# Exploring an antibody interface with a DUF3224 protein

The target, a DUF3224 domain-containing protein from Verrucomicrobiota: MNIDLSNPDGQGIFAITAIQHKGQVMTAHMEGKVEGYGLVRLTHDYEHISNVGHDGRSGGTVSGTAEAILDNGGVVSTPHMGTFTRDGGKMTVYFTDYVTNGDFNFVRFEVDLISKSSNVSFWSLK

The starting antibody Fv, with VH and VL each numbered sequentially: VH: EVQLVESGGGLVQPGGSLRLSCAASGFTISKKEMSWVRQAPGKGLEWVATIISKTGVTYYLDSVKGRFTISRDSSKNTLYLQMNSLRAEDTAVYYCAPLGYSPRDYWGQGTLVTVSS VL: DIQMTQSPSSLSASVGDRVTITCKASQNIDGYLAWYQQKPGKAPKTLIYLASQLATGVPSRFSGSGSGTDFTLTISSLQPEDFATYFCLQYYSDPSTFGQGTKVEIK

Structure prediction before any mutation:
Amino acid sequence: MNIDLSNPDGQGIFAITAIQHKGQVMTAHMEGKVEGYGLVRLTHDYEHISNVGHDGRSGGTVSGTAEAILDNGGVVSTPHMGTFTRDGGKMTVYFTDYVTNGDFNFVRFEVDLISKSSNVSFWSLK
Amino acid sequence: EVQLVESGGGLVQPGGSLRLSCAASGFTISKKEMSWVRQAPGKGLEWVATIISKTGVTYYLDSVKGRFTISRDSSKNTLYLQMNSLRAEDTAVYYCAPLGYSPRDYWGQGTLVTVSS
Amino acid sequence: DIQMTQSPSSLSASVGDRVTITCKASQNIDGYLAWYQQKPGKAPKTLIYLASQLATGVPSRFSGSGSGTDFTLTISSLQPEDFATYFCLQYYSDPSTFGQGTKVEIK
Repeated sequence: MNIDLSNPDGQGIFAITAIQHKGQVMTAHMEGKVEGYGLVRLTHDYEHISNVGHDGRSGGTVSGTAEAILDNGGVVSTPHMGTFTRDGGKMTVYFTDYVTNGDFNFVRFEVDLISKSSNVSFWSLK
Repeated sequence: EVQLVESGGGLVQPGGSLRLSCAASGFTISKKEMSWVRQAPGKGLEWVATIISKTGVTYYLDSVKGRFTISRDSSKNTLYLQMNSLRAEDTAVYYCAPLGYSPRDYWGQGTLVTVSS
Repeated sequence: DIQMTQSPSSLSASVGDRVTITCKASQNIDGYLAWYQQKPGKAPKTLIYLASQLATGVPSRFSGSGSGTDFTLTISSLQPEDFATYFCLQYYSDPSTFGQGTKVEIK
């Protein structure tokens, strides 16, 4: 199986509805429509793992859960975890998820903390 | 690499039926939200029908609801549009496309449907 | 249903001109707006998705902006190959709907 990053299986837009900081963890809440999954709400915890750049760049781990209300009214959820890089107010996030409907995805978020938005792309792994 | 090929168009009398096919290669059609779009001669683009990738829920343009059925066959990687009770105003070139959610250009050449007596 | 209104319906421009086309939605569509280019006798070609993201292989002179109800397609320096009809599409809710189109002609 090959993943073509230029050709995601689905995309969407999230609004960041809240950000909280507790120690080294930034928690972001997001909601939005995602192709195929309908309305999605999620929480991501971003934890920095050692600063990898003295020039203001950083990175770390992400963990979270999401819940989707599908177009037929059904509900699915997914715990997930991955890694991120950060350059100021922008983050690139990669994770995999396993959804309660059996879906298995590779996921990319492109987060803009200033505009409070995130673009999501996903690729089906099965 | 990615290709969509529409077929099944032709000349048909009012009240007749046609089944359009859209064969996909380079991607899995059942993983994408897929749509039929039509364009009457000299006119703009008009969305006709959509099938949702995860649930198979279908949506239709009001003027075709009850007459057209969108479906897919994952084993053939093909999208279909069954068109019944055809009317003159259904005359158009019909395209299939994943619309909007596609960062790549997924349009074929379309297939012409002409409804006339 | 969400109505999409494009402005203008047509325009004349010269090579090198900055061209701006607008698309207004009758209801909020967030950023679920695409732009397509179509030349006579050809299938449409995807330019922009998610309001502002360039499709693969689209020249950087094309850009999209906007969210909510008001959207803009900009061609920063018109080239000979850019004379075409441009359509917007909302895909926020079904039925998805196209704008009426904007024909860009050589002056």

All structures and binding effects described here are computer predictions, not measurements.

## The heavy-chain loops

What happens with VH E33F and VH R104K? VH E33 lies against target E35 and shares a backbone hydrogen bond with it, while VH R104 forms a salt bridge to target D4, hydrogen-bonds to S6 and touches N7. The mutant is predicted to bind much more weakly than the parent sequence, here the starting design. Its placement is too uncertain to assign contacts, and either substitution could be responsible.

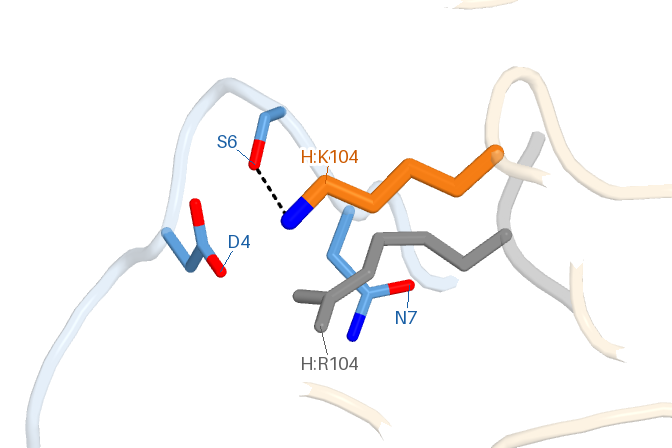
VH R104K beside target D4, S6 and N7, with the old side chain in gray, the new one in orange and the target in blue. In every panel, a dashed line is a polar contact in that particular model; the text counts only contacts that most of the models share.

Next, what do VH G26P and VH S53V do? The original residues only graze the target, at N7 and G36 respectively. The pair is predicted to be harmful. VH P26 makes no lasting contact and V53 still skims G36, but VH K54 loses target F122, V57 loses N72 and E33 stops packing against E35. Stiffer or branched residues may shift the loops that carry these contacts.

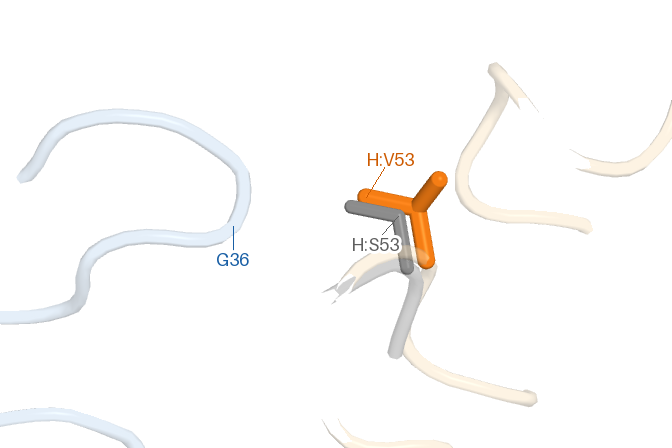
VH S53V near target G36.

How does VH K54H fare alongside VH Y106N? The lysine, in CDR-H2, lies across target G36, Y37 and F122 and forms a salt bridge with D103. The tyrosine hydrogen-bonds to target N7. Together the substitutions are predicted to destabilize the complex. No reliable structure emerges, but histidine, shorter and mostly uncharged, is probably a poor partner for D103.

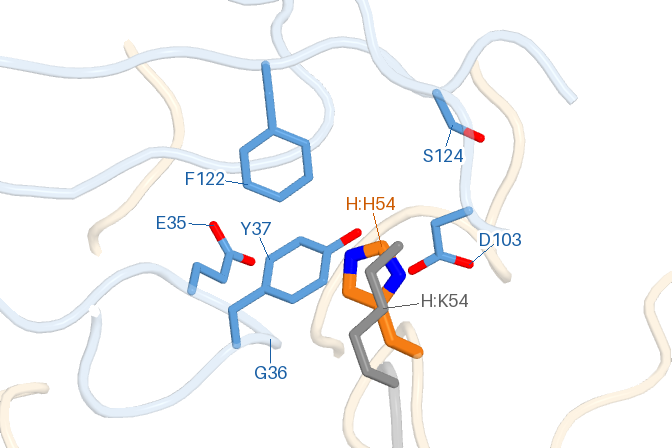
VH K54H among target E35, G36, Y37, D103, F122 and S124.

## The light chain and the strand around target K33

What follows from VH S53Y with VL Y32G? The serine brushes target G36. The tyrosine, in CDR-L1, covers target G12, I13 and K33 and hydrogen-bonds to the I13 and K33 backbone. Predicted binding is far weaker, and the antibody's position is unresolved. Removing a broad contact while adding bulk to CDR-H2 may be too much at once.

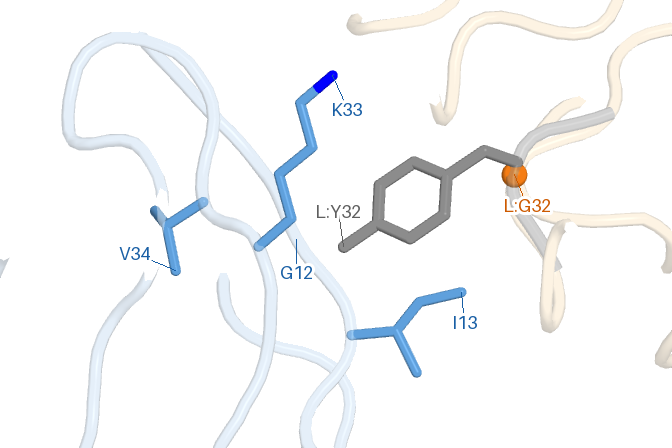
VL Y32G, overlaid on the earlier pose, with target G12, I13, K33 and V34.

And VH S53M with VL Y91D? Here the serine beside target G36 changes along with a CDR-L3 tyrosine that shares a backbone hydrogen bond with target K33. This combination is predicted to be very harmful and yields no dependable arrangement. Perhaps VH 53 has little spare room, or the ring at VL 91 supports the surrounding loops.

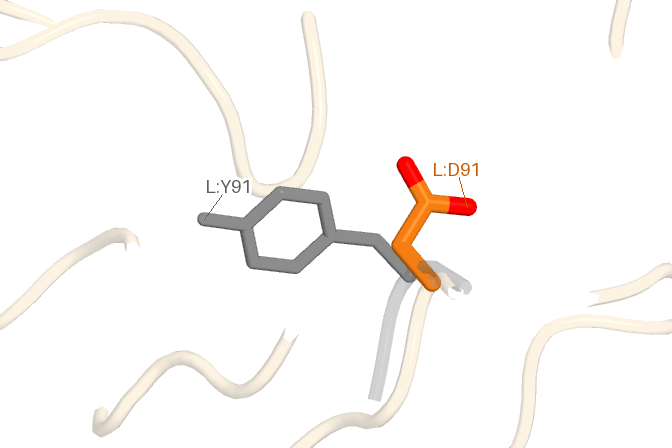
VL Y91D, with no target residue close enough to show.

What is the effect of VL Y32Q and VL Y49R? The first tyrosine spans target G12, I13 and K33, and the second, a framework residue, rests on target Q11. The mutant is predicted to destabilize the complex severely. New contacts cannot be read with confidence, though trading both flat rings for flexible polar chains plausibly costs packing.

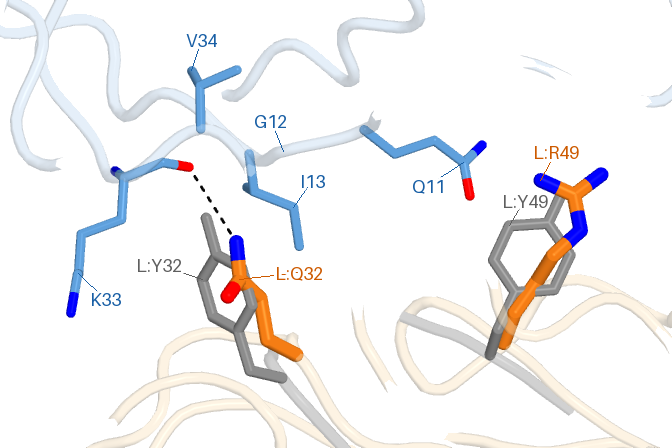
VL Y32Q and Y49R with target Q11, G12, I13, K33 and V34.

What about VH E33D with VL Y92D? The glutamate meets target E35 and the tyrosine meets target K33, each with a backbone hydrogen bond. The mutant is predicted to bind more tightly and becomes the parent sequence. Both bonds survive, although VL Y91 loses its own to K33. VL D92 adds a salt bridge to K33, a likely source of the gain. VH D33 sits near the like-charged E35, and its separate contribution is unknown.

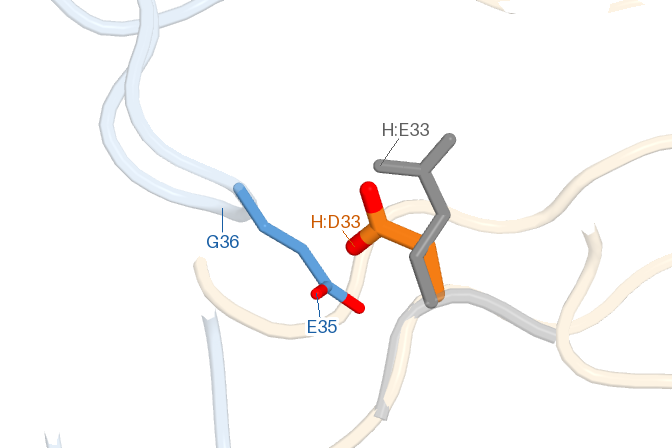
VH E33D beside target E35 and G36.

## The heavy-chain loops and the loop around target P8

How do VH D33H and VH R104K behave together? The aspartate contacts target E35, and the arginine reaches target D4, S6 and N7. Weaker binding is predicted. VH H33 keeps the E35 contacts without the like charge, and K104 keeps the D4 salt bridge but loses S6. VL Y32 also stops packing on target G12 and K33. Lysine may lack the hydrogen-bonding range of arginine's broad tip.

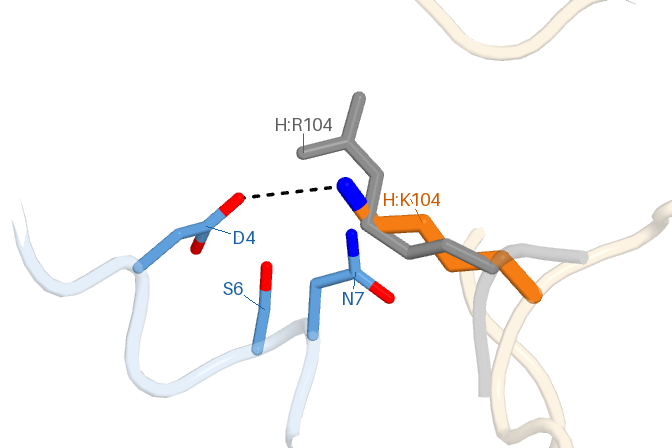
VH R104K with target D4, S6 and N7.

What comes of VH D105N and VL D94Q? Neither aspartate has a consistent contact with the target. The substitutions are predicted to be helpful, and both are carried forward. The new amides make no lasting contact either, but VH K32 gains a salt bridge to target E35 and VH Y59 a hydrogen bond to D71, while VL Y32 leaves G12. The effect seems indirect, perhaps because less negative charge now faces an acidic site.

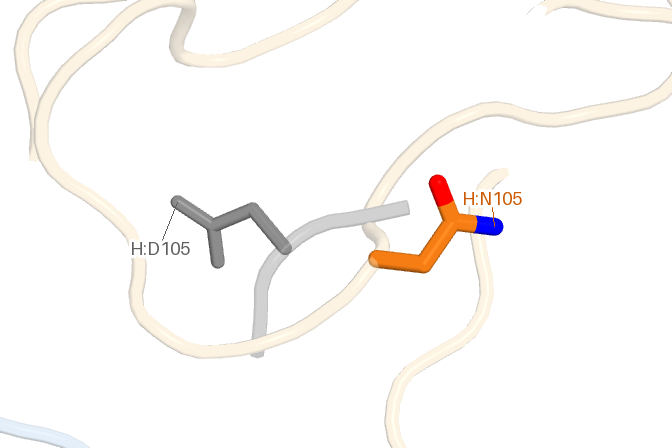
VH D105N, with the old binder overlaid on the new pose and no target residue close enough to show.

What if VH K32L, VH Y106K and VL Y32N arrive together? VH K32 engages target E35 and the P8 backbone, VH Y106 hydrogen-bonds to N7, and VL Y32 holds I13 and K33. The trio is predicted to be harmless, with no clear gain, so the parent sequence stays. Those contacts fade or vanish, as does the salt bridge from VH R104 to target D4. VH Y101 and VL L50 settle against target G12, which may compensate, but the contacts do not fully explain the tolerance.

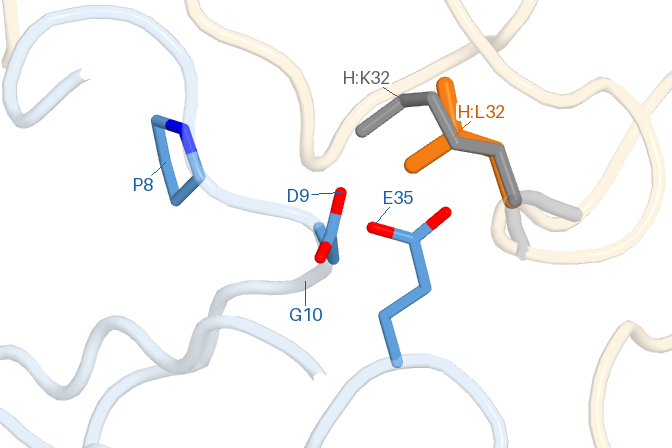
VH K32L near target P8, D9, G10 and E35.

## The light-chain loops and CDR-H2

What do VL D30S, Q53K and Y91F bring? VL Q53, in CDR-L2, just reaches target N119, and the other two have no regular contact. The mutant is predicted to stabilize the complex and becomes the new parent sequence. VL K53 forms a salt bridge with target E110 and packs against N119, while S30 and F91 stay off the target. VH K31 gains a salt bridge to target D9 and VH Y101 packs on G12, though VH K32 loses its bridge to E35. Better charge matching is a plausible cause, but no substitution is tested alone.

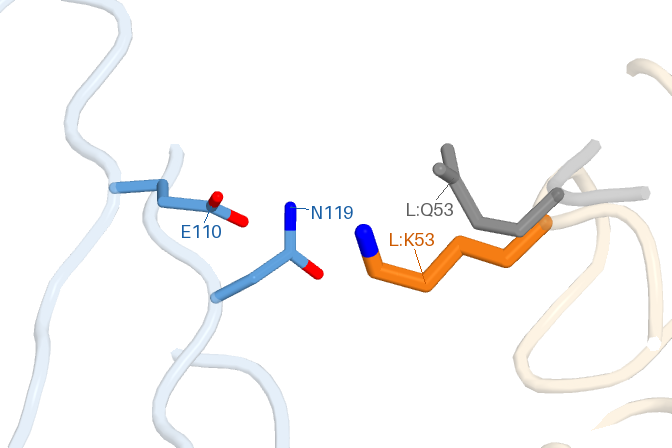
VL Q53K with target E110 and N119.

How does the complex respond to VH K54Y and VL Y32F? The lysine pairs with target D103 and lies along G36, Y37 and F122, while the tyrosine hydrogen-bonds to the target backbone at I13 and K33. The mutant is predicted to bind far more weakly. VH Y54 touches G36 and D103 but loses the salt bridge, Y37 and F122. VL F32 keeps its packing but has no hydroxyl for hydrogen bonds. Since VL Y32N was tolerated in one combination, the lost lysine is the likelier cause.

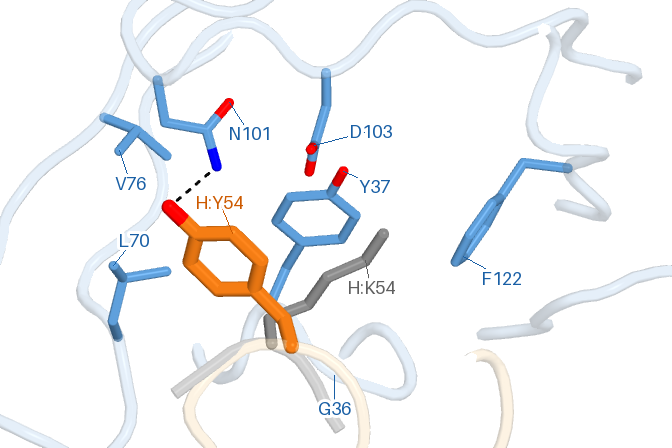
VH K54Y among target G36, Y37, L70, V76, N101, D103 and F122.

What changes with VH I52L and VL G31D? The isoleucine sits against target G36 and D71, and the glycine is at the fringe of target I13. A large destabilization is predicted. VL D31 now presses on I13, and VH L52 loses D71. VH K54 gives up its D103 salt bridge for hydrogen bonds to target G36, N101 and N105, while VH T55 leaves N72. Altered branching may displace CDR-H2, and a charge beside hydrophobic I13 may add to the cost.

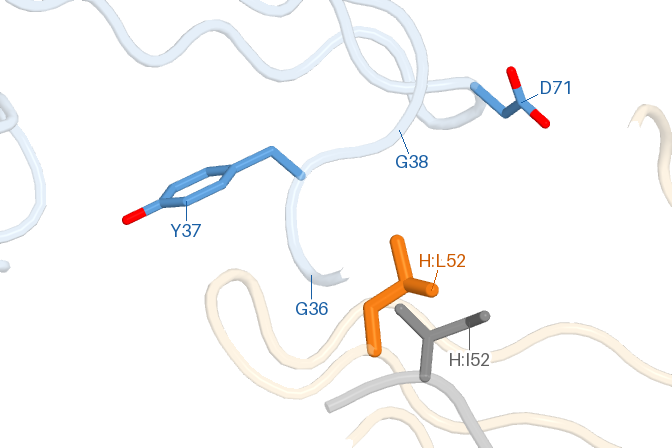
VH I52L with target G36, Y37, G38 and D71.

## Around target G12, K33 and E35

Where do VH D33I and VL D92Y lead? VH D33 has backbone hydrogen bonds involving target E35 and G36, and VL D92 forms a salt bridge with target K33. The pair is predicted to be harmful. VH I33 packs against E35 and G36 without those bonds. The restored VL Y92 keeps the backbone bond to K33 but offers packing in place of charge, and VL K53 loses its bridge to target E110. Polar pairing appears to matter more here than added bulk.

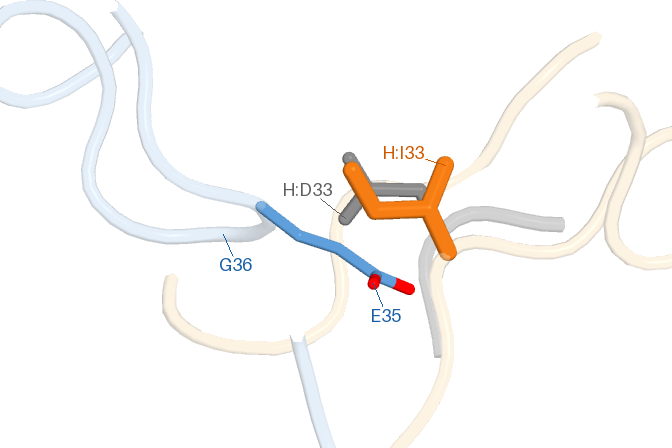
VH D33I beside target E35 and G36.

What is the result of VH Y101V with VL Y32Q? The CDR-H3 tyrosine covers target Q11, G12 and E35, and the CDR-L1 tyrosine holds I13 and K33. This mutant is predicted to bind more weakly. VH V101 reaches only E35 and VL Q32 scarcely meets I13. VH R104 gains a hydrogen bond to target S6, but that probably cannot offset the lost coverage around G12.

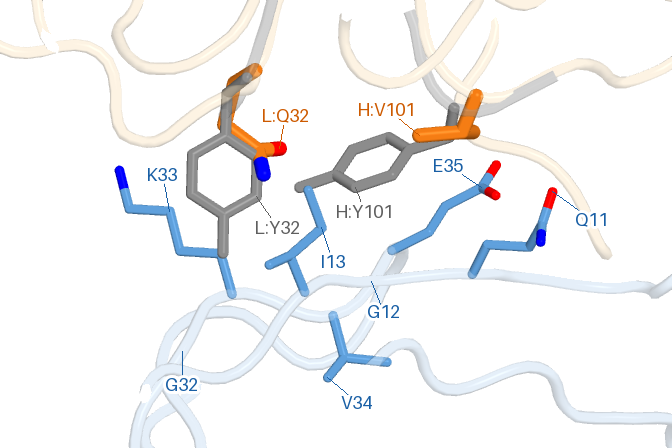
VH Y101V and VL Y32Q with target Q11, G12, I13, G32, K33, V34 and E35.

How about VH Y101F with VH P103Y? The tyrosine lies over target Q11, G12 and E35, and the proline rests on target P8. The substitutions are predicted to destabilize the complex. VH F101 preserves the packing, and Y103 touches P8 and hydrogen-bonds to N7. However, VH R104 and Y106 lose their N7 contacts, and VL Y49 loses Q11. The large ring at 103 may displace its neighbors, though the missing hydroxyl at 101 could also matter.

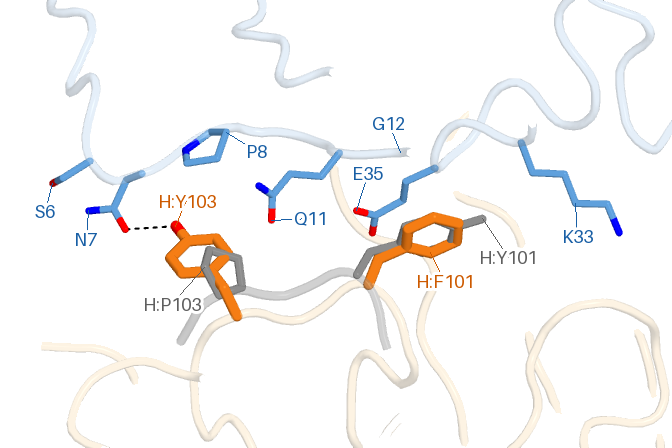
VH Y101F and P103Y with target S6, N7, P8, Q11, G12, K33 and E35.

What happens with VH T55Y, Y101E and P103L? The threonine contacts target L70 and N72, the tyrosine Q11, G12 and E35, and the proline P8. The combination is predicted to be strongly harmful. VH Y55 keeps the same partners, but E101 retains only the like-charged E35, and L103 shifts to S6. VH K31 loses its salt bridge to target D9, and VH D33 its hydrogen bonds to E35 and G36. Repulsion and a reshaped CDR-H3 are likely contributors.

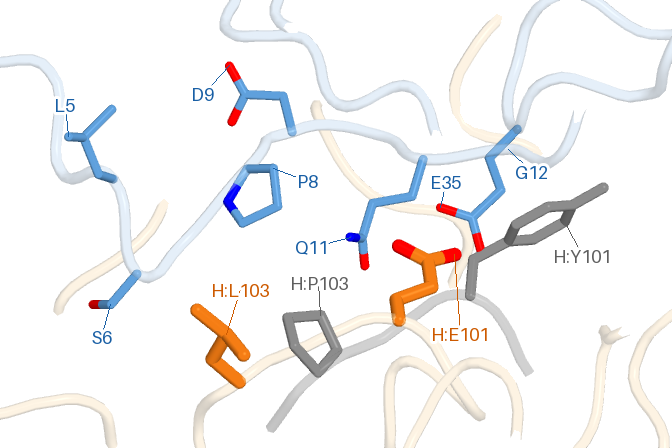
VH Y101E and P103L with target L5, S6, P8, D9, Q11, G12 and E35.

## The whole interface

The best design combines VH E33D and D105N with VL D30S, Q53K, Y91F, Y92D and D94Q. It has a confidently modelled interface and is predicted to bind much more tightly than the starting antibody.

Its sequence: VH: EVQLVESGGGLVQPGGSLRLSCAASGFTISKKDMSWVRQAPGKGLEWVATIISKTGVTYYLDSVKGRFTISRDSSKNTLYLQMNSLRAEDTAVYYCAPLGYSPRNYWGQGTLVTVSS VL: DIQMTQSPSSLSASVGDRVTITCKASQNISGYLAWYQQKPGKAPKTLIYLASKLATGVPSRFSGSGSGTDFTLTISSLQPEDFATYFCLQFDSQPSTFGQGTKVEIK

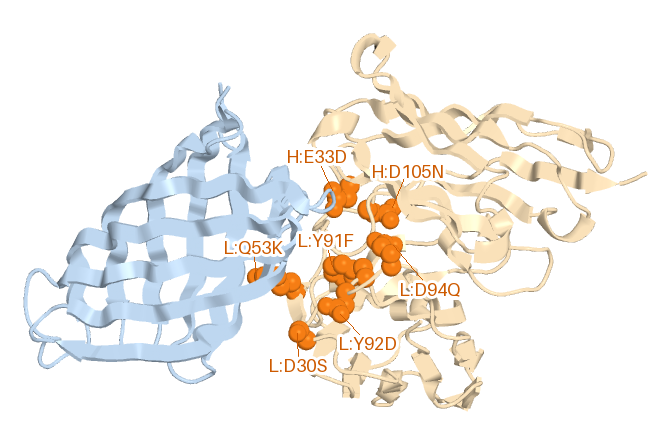
The final complex, with the target in pale blue, the binder in pale orange and side chains that differ from the start as orange spheres.

Because substitutions always come in groups, single-position lessons remain inferences. The predictions favor matched charges: lysines at VH 31, VH 54 and VL 53 facing target D9, D103 and E110, and an aspartate at VL 92 facing target K33. They also favor neutral residues over aspartates at VH 105, VL 30 and VL 94, which lack steady target contacts.

For shape, they favor tyrosine at VH 101 over target Q11 and G12, proline at VH 103 against P8, arginine at VH 104 beside N7, and isoleucine at VH 52 against G36 and D71. A short, polar aspartate suits VH 33 despite nearby E35. Tyrosine at VL 32 fits I13 and K33, although it is replaceable in one combination, as are VH K32 and Y106.

The changes to avoid, on these predictions, are enlarging VH S53, replacing VH K54 or P103, and placing an acid at VH 101, VL 31 or VL 91.